Researcher: How does the starting design, a 93-residue minibinder, sit on its target, an ANTAR domain-containing protein from Caballeronia?

Target: MTTNEHELLQGSSTDHRIADCHRMIEAQSERLAKAIFSGADPTQARVVLYCLKGSLSALEASKAAIALDVRASIHQSLFGTPNKSKTK

Starting binder: MNYEEIKSLLDKEEARRLVREQAKKVGNISEEQLKEALEVMEKVIDEIIEKKASSSEKALEIAVDVLESLPLSPPVSFIVANVIFFLILREPN

Folding the sequences together gives this model.
Amino acid sequence: MTTNEHELLQGSSTDHRIADCHRMIEAQSERLAKAIFSGADPTQARVVLYCLKGSLSALEASKAAIALDVRASIHQSLFGTPNKSKTK
Amino acid sequence: MNYEEIKSLLDKEEARRLVREQAKKVGNISEEQLKEALEVMEKVIDEIIEKKASSSEKALEIAVDVLESLPLSPPVSFIVANVIFFLILREPN
């Protein structure tokens, strides 16, 4: 497995985790809304929601960093010296 | 993702280290709050493993359910949630 294939597989796995975070954020938003509607204390639901959104942001930043590395590798191959990271 | 991969992500010693690091970064965390965060972290990990979570979504669901079931002060909830979500969502080794 080449380094480039590994990076692409990591990107695909990251997309799955991003989707999981989105589903969890939707569910937690409903939990928060139900707490507010019922007059329950919403504090813990808010904290958990905040942390889920933070996790999503971190995953999205990681995906952007991976995409940037692929672009730099392509640019190097087109305009620079051979990329020695291809060897093991 | 499968159960064995989820188990490998949830190392208790690493989780304790990360809880301590998060507590330092948050600041003004009492020894009692830190002890609570460590105990809750272990409980969350034990529950995820006991229920044999085989996907990140299921592991996240279990973690949230445990946190919401406990009367945690906001700093404790914040520390534990950040650490457990990081552990569940990181790339496998």

Modeller: All structures and binding changes here are computed, not measured. The binder lays helices 4 and 5 against the target's helices. On helix 4, L60, E61 and V64 cover target M24, while E57 and D65 form salt bridges with target R23 and R31. On helix 5, F78, A81 and F85 surround target C51, and L89 rests on target R17, C21 and L59.

Researcher: Each mutant makes swaps in the current lead, initially this design. Which way does affinity move with S56M/L67N/L70Y/E91G?

Modeller: Sharply downward, in the prediction, with no reliable pose. In the lead, S56 hydrogen-bonds to target D20, the backbones of L67 and L70 bond to target Q44, and E91 pairs with target R17. Methionine and glycine cannot reproduce those side-chain bonds, which may contribute.

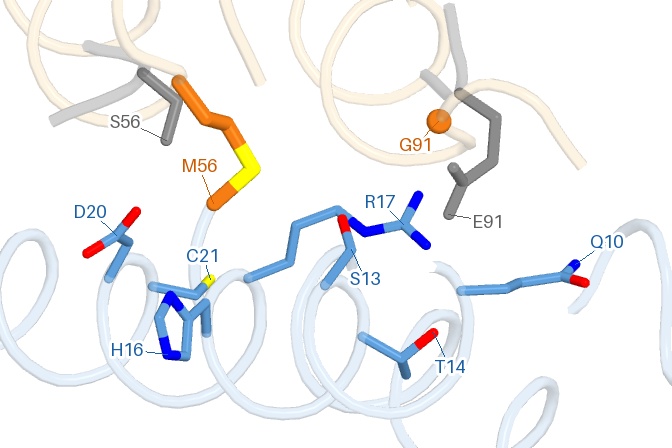
S56M and E91G near target D20 and R17, with old side chains gray, new ones orange and target residues blue. Throughout, dashed lines are the polar contacts of just the one model drawn; the text goes by what most predictions agree on, which may be fewer bonds.

Researcher: Is E68R/F85L favourable for binding?

Modeller: No, it is predicted to be unfavourable. E68 hydrogen-bonds to target Q28 and the backbone of A45, whereas arginine only rests against target Q44 and may be repelled by target R31. The smaller L85 keeps target C51 and L52 but loses V48, and the pose shifts.

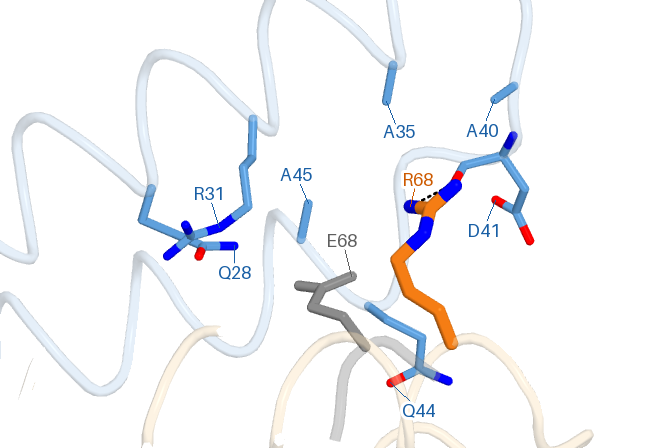
E68R beside target Q28, R31, Q44 and A45.

Researcher: How would you classify E57Y/L60I?

Modeller: As affinity-reducing, by the model. Tyrosine still lies against target R23 but cannot form the salt bridge. I60 keeps touching target M24, yet binder E61 and V64 lose it, so both charge pairing and packing may suffer.

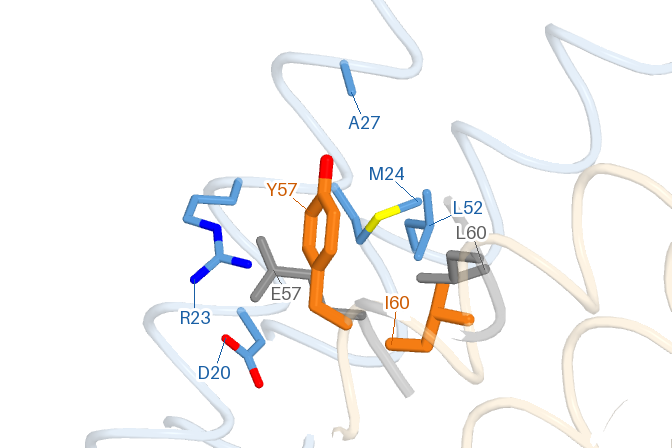
E57Y and L60I near target D20, R23 and M24.

Researcher: Is E61F/R90E a downgrade from the current lead?

Modeller: Yes, a predicted downgrade. F61 reaches target A27 as well as M24, and E90 gains a hydrogen bond to target S55. Binder L89 loses target L59, though, and the contacts alone don't clearly explain the decline.

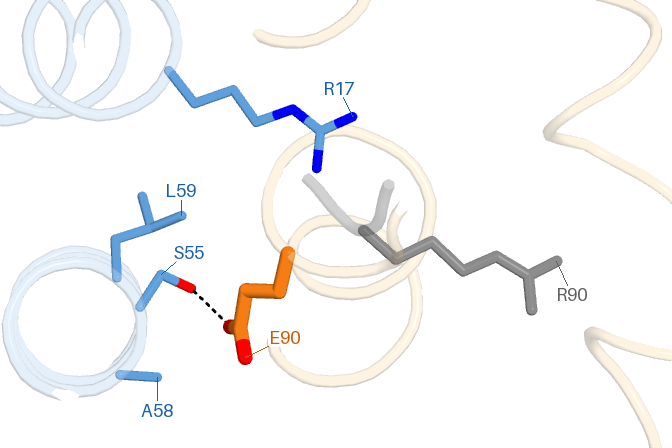
R90E near target R17, S55 and L59.

Researcher: What should L70N/L89W do to target engagement?

Modeller: Probably weaken it greatly, and no dependable pose emerges. L89 fits among target R17, C21 and L59, where tryptophan may be too bulky. Changing L70 could also disturb the loop that bonds to target Q44.

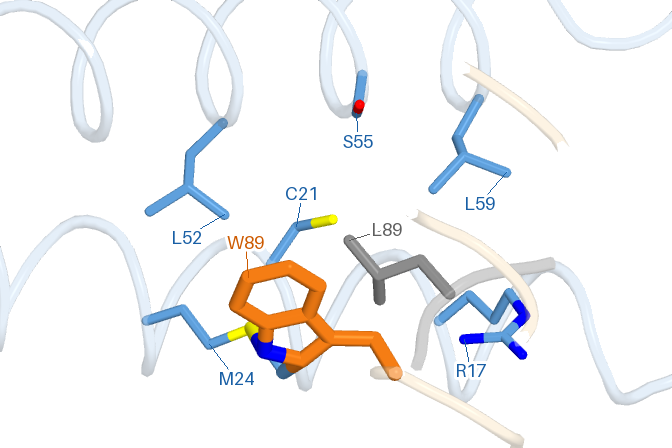
L89W among target R17, C21 and L59.

Researcher: Where does affinity go with L72V/F78D/F85L/E91D?

Modeller: The prediction is downward, with a shifted pose. V72 gains a backbone bond to target Q44, but D78 only grazes target Y50 and C51, which phenylalanine covers. L85 loses target V48, and the shorter D91 loses the bridge to target R17. A charge probably suits the greasy patch at position 78 poorly.

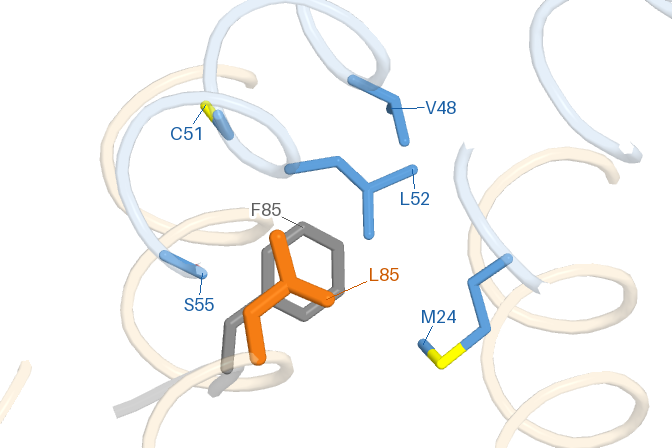
F85L beside target V48, C51 and L52.

Researcher: Does L67A/P92R help binding?

Modeller: No, it is predicted to be very harmful, leaving the placement uncertain. L67 bonds to target Q44 through its backbone, which alanine retains, and P92 merely brushes target R17. These contacts don't explain so large a drop.

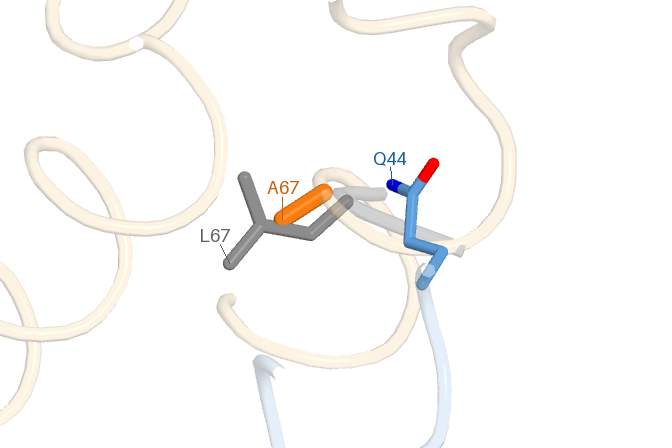
L67A near target Q44, laid onto the earlier design's pose.

Researcher: Which class does L70V/F85M fall into?

Modeller: Strongly affinity-reducing in the calculation, without a trustworthy pose. Flexible methionine may replace the F85 ring poorly against target V48, C51 and L52, or branched valine may distort the loop beside target Q44.

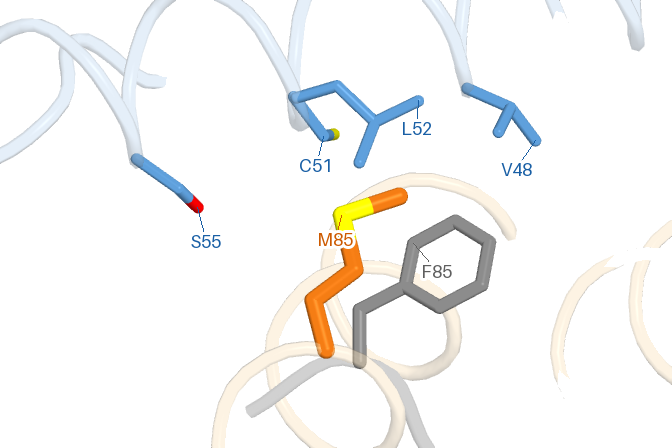
F85M near target V48, C51 and L52.

Researcher: Should E68L/F78V/A81L/P92W count as a downgrade?

Modeller: Yes, a large predicted one, with no convincing complex. Leucine cannot make E68's side-chain hydrogen bonds to target Q28 and A45. Valine offers target Y50 less surface than F78, and L81 may crowd target C51. The share of each swap, including P92W, is unknown.

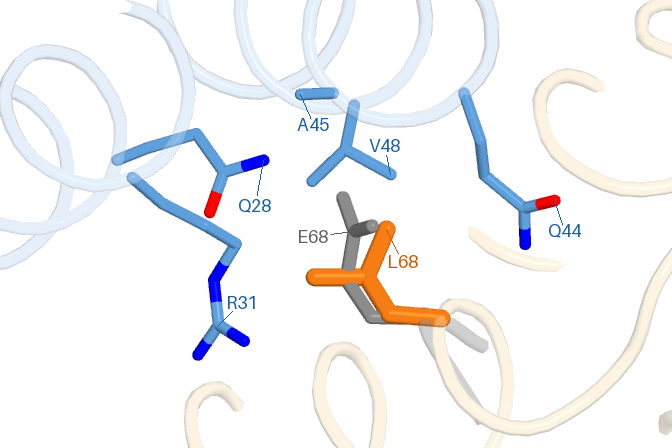
E68L near target Q28, R31 and A45, laid onto the earlier design's pose.

Researcher: What consequence do you expect from D65E/L70S?

Modeller: Probably stronger engagement, and this becomes the current lead. S70 keeps the backbone bond to target Q44, and binder L67 now nestles against target V48. E65 loses the bridge to target R31, so that pairing appears dispensable. The contacts don't reveal which swap helps.

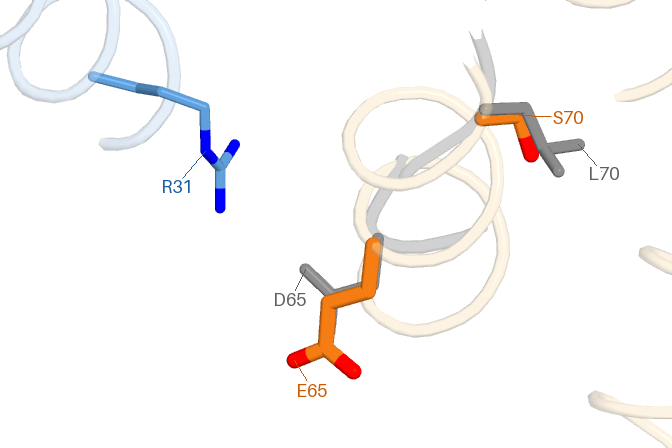
L70S and D65E, shown with target R31.

Researcher: In which direction does S70M/F78I take affinity?

Modeller: Downward, according to the model. M70 gives up the backbone bond to target Q44, and I78 keeps target C51 but loses Y50, perhaps for lack of reach. Binder L67 and F85 also come off target V48.

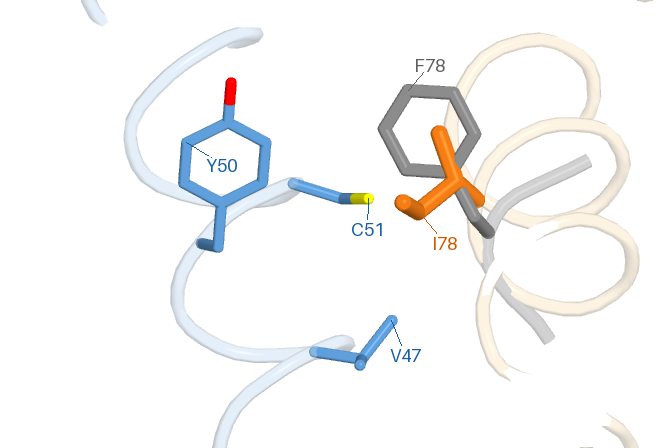
F78I beside target V47, Y50 and C51.

Researcher: Is S56E/V64I/N82I/F85L a favourable change?

Modeller: No, it is computed to be highly unfavourable, and the pose is unresolved. Replacing S56 with glutamate could bring like charges together at target D20. The other swaps reshape the surface facing target M24, V48 and C51, so no single cause stands out.

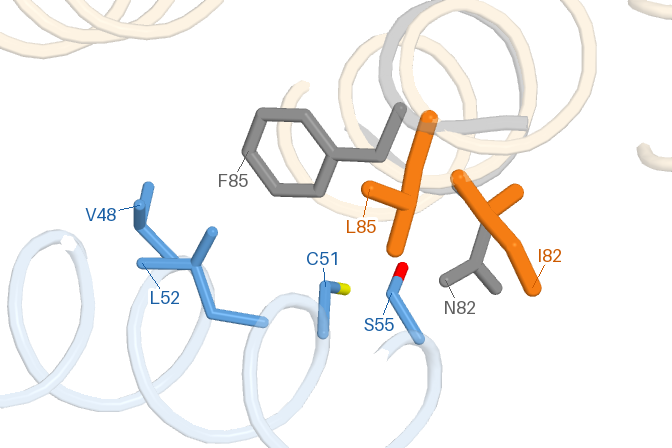
F85L and N82I near target C51 and L52, laid onto the earlier design's pose.

Researcher: Is A15G/S77L affinity-enhancing, affinity-reducing or neutral?

Modeller: About neutral in the prediction, so the lead stays. Position 15 has no lasting target contact. S77 hydrogen-bonds to target Q44, and leucine trades that for packing against Q44 and V47. Binder V64 loses target M24 and binder L67 loses target Q44 and V48, so gains and losses may cancel.

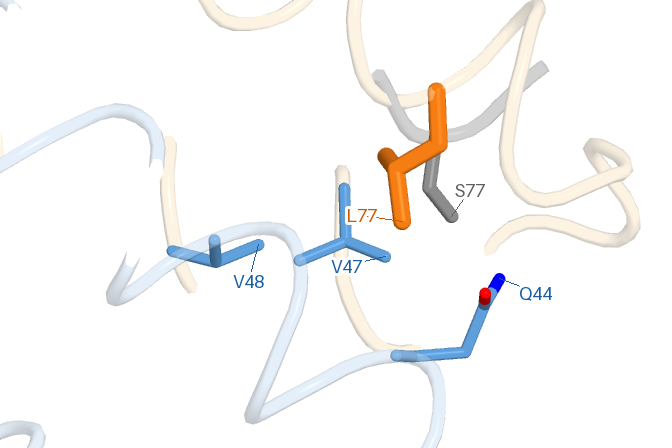
S77L beside target Q44, V47 and V48.

Researcher: Is Y3E/S70L/S77L/F78M a step down from the current lead?

Modeller: No, it is a predicted upgrade and becomes the lead. L77 lies against target Q44, V47 and V48, while M78 adds target V47 to the Y50 and C51 that phenylalanine covers. The restored L70 keeps its backbone bond, and position 3 stays off the interface. Fuller hydrophobic coverage plausibly outweighs the contacts lost at binder L67 and E68, though no swap is isolated.

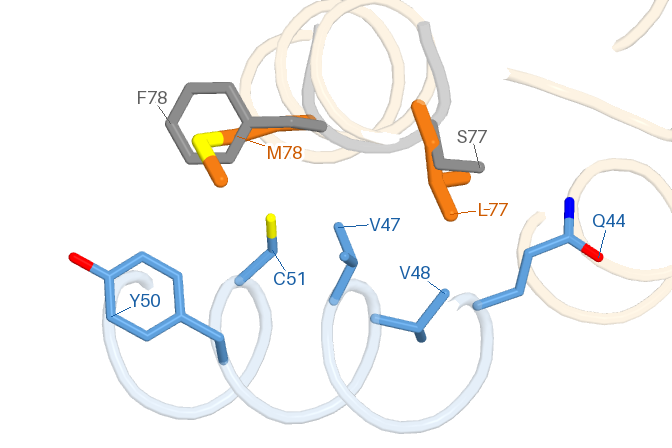
F78M and S77L against target Q44, V47, V48, Y50 and C51.

Researcher: How should E61R/L77H/F85A/E91G affect engagement?

Modeller: It probably becomes much weaker, with no settled pose. Histidine brings polarity to target V47 and V48, alanine removes the ring from target C51 and L52, and glycine forfeits E91's bonds to target S13 and R17. Arginine also reverses the charge beside target M24. Any of these could matter.

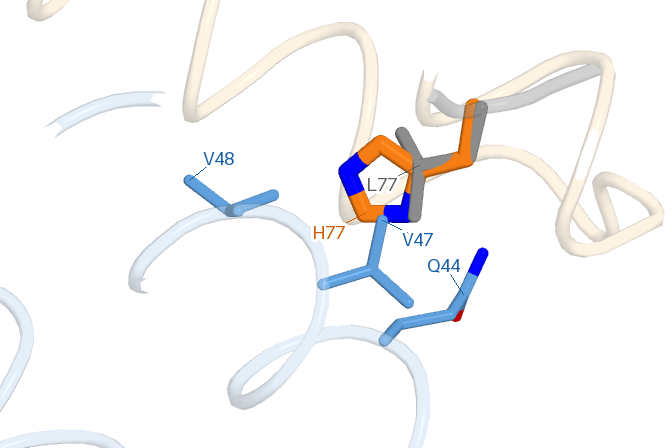
L77H near target Q44, V47 and V48, laid onto the earlier design's pose.

Researcher: Which way does F85T/L89W move affinity?

Modeller: Steeply downward in the model, which cannot place the binder reliably. Small, polar threonine would leave target C51 and L52 less covered, while tryptophan may again overfill leucine's space by target C21 and L59.

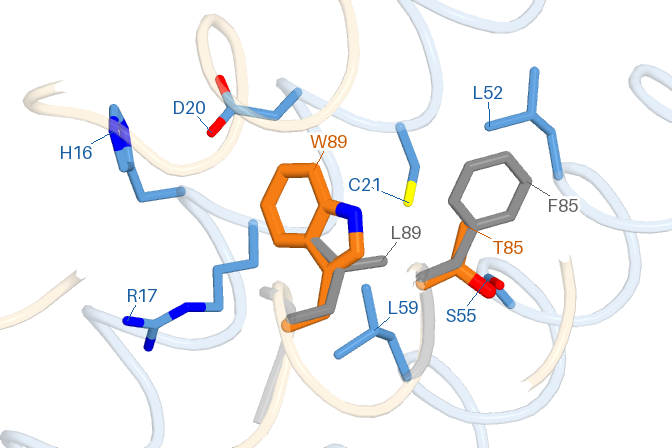
L89W and F85T near target C21, L52 and L59, laid onto the earlier design's pose.

Researcher: Would M78Q/L89Y favour binding?

Modeller: No, predicted binding is far poorer and the pose is doubtful. Glutamine is about as long as methionine but polar, probably a poor match for target V47, Y50 and C51. Tyrosine puts another large ring where L89 meets target C21 and L59.

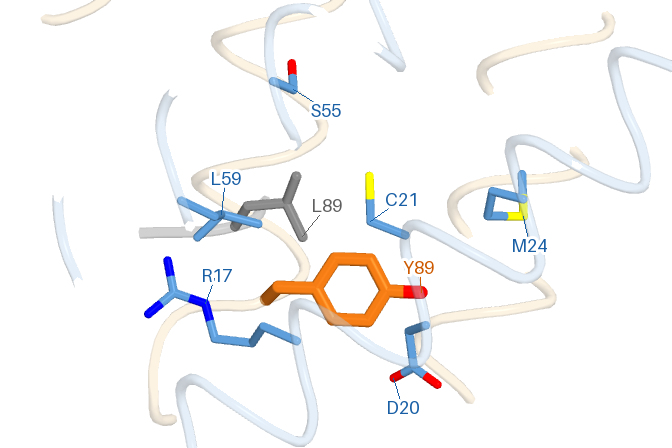
L89Y among target R17, C21 and L59.

Researcher: How do you classify L67Y/E68D/F85R/L89F?

Modeller: As strongly affinity-reducing by prediction, with no credible pose. Aspartate may fall short of E68's partner, target Q28, and arginine brings charge to target C51 and L52. Both leucines become rings, including L89 against target C21, though L67 only skims target Q44.

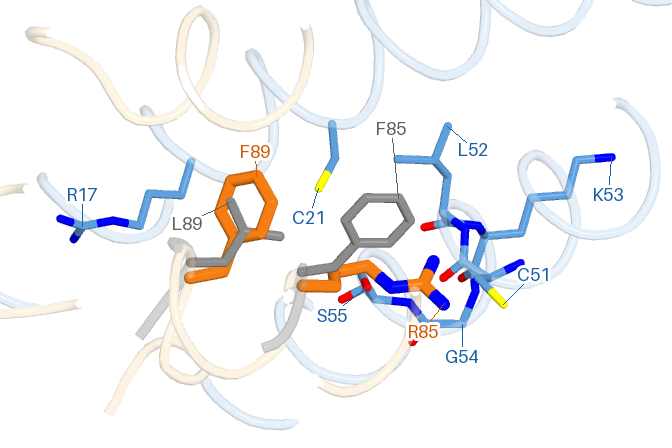
F85R and L89F near target R17, C21, C51 and L52, laid onto the earlier design's pose.

Researcher: Which design is best overall?

Modeller: The one carrying Y3E/D65E/S77L/F78M relative to the start, with position 70 back to leucine. It is predicted to bind far better than the starting design, and its interface is modelled with confidence.

Final binder: MNEEEIKSLLDKEEARRLVREQAKKVGNISEEQLKEALEVMEKVIDEIIEKKASSSEKALEIAVEVLESLPLSPPVLMIVANVIFFLILREPN

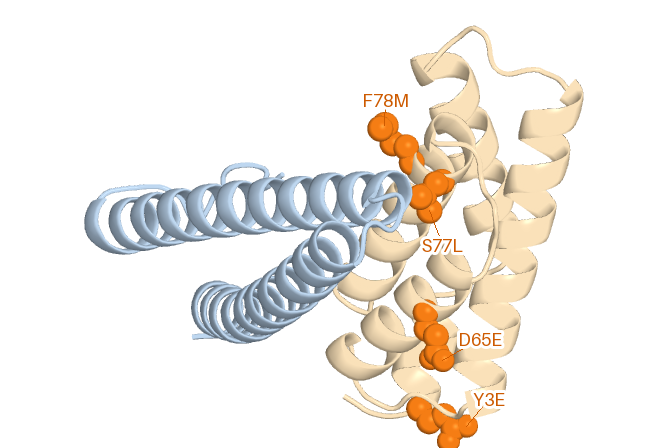
The final complex, with the target pale blue, the binder pale orange and side chains that differ from the start as orange spheres.

Researcher: What does this target want from a binder?

Modeller: The predictions favour a hydrophobic strip on helix 5: L77 and M78 over target V47, V48 and Y50, small A81 and aromatic F85 around target C51 and L52, and L89 by target C21 and L59. On helix 4, L60 and V64 cover target M24.

Around that strip, they favour glutamates at binder positions 57, 68 and 91, facing target R23, Q28 and R17 respectively, and a loop whose backbone at position 70 reaches target Q44. Leucine and serine both allow that bond.

They argue against aromatic rings at binder position 89, polar or short side chains at 78, replacing F85 and removing those glutamates. Every mutant combines swaps, so these preferences are inferred from patterns and are not established for any single position.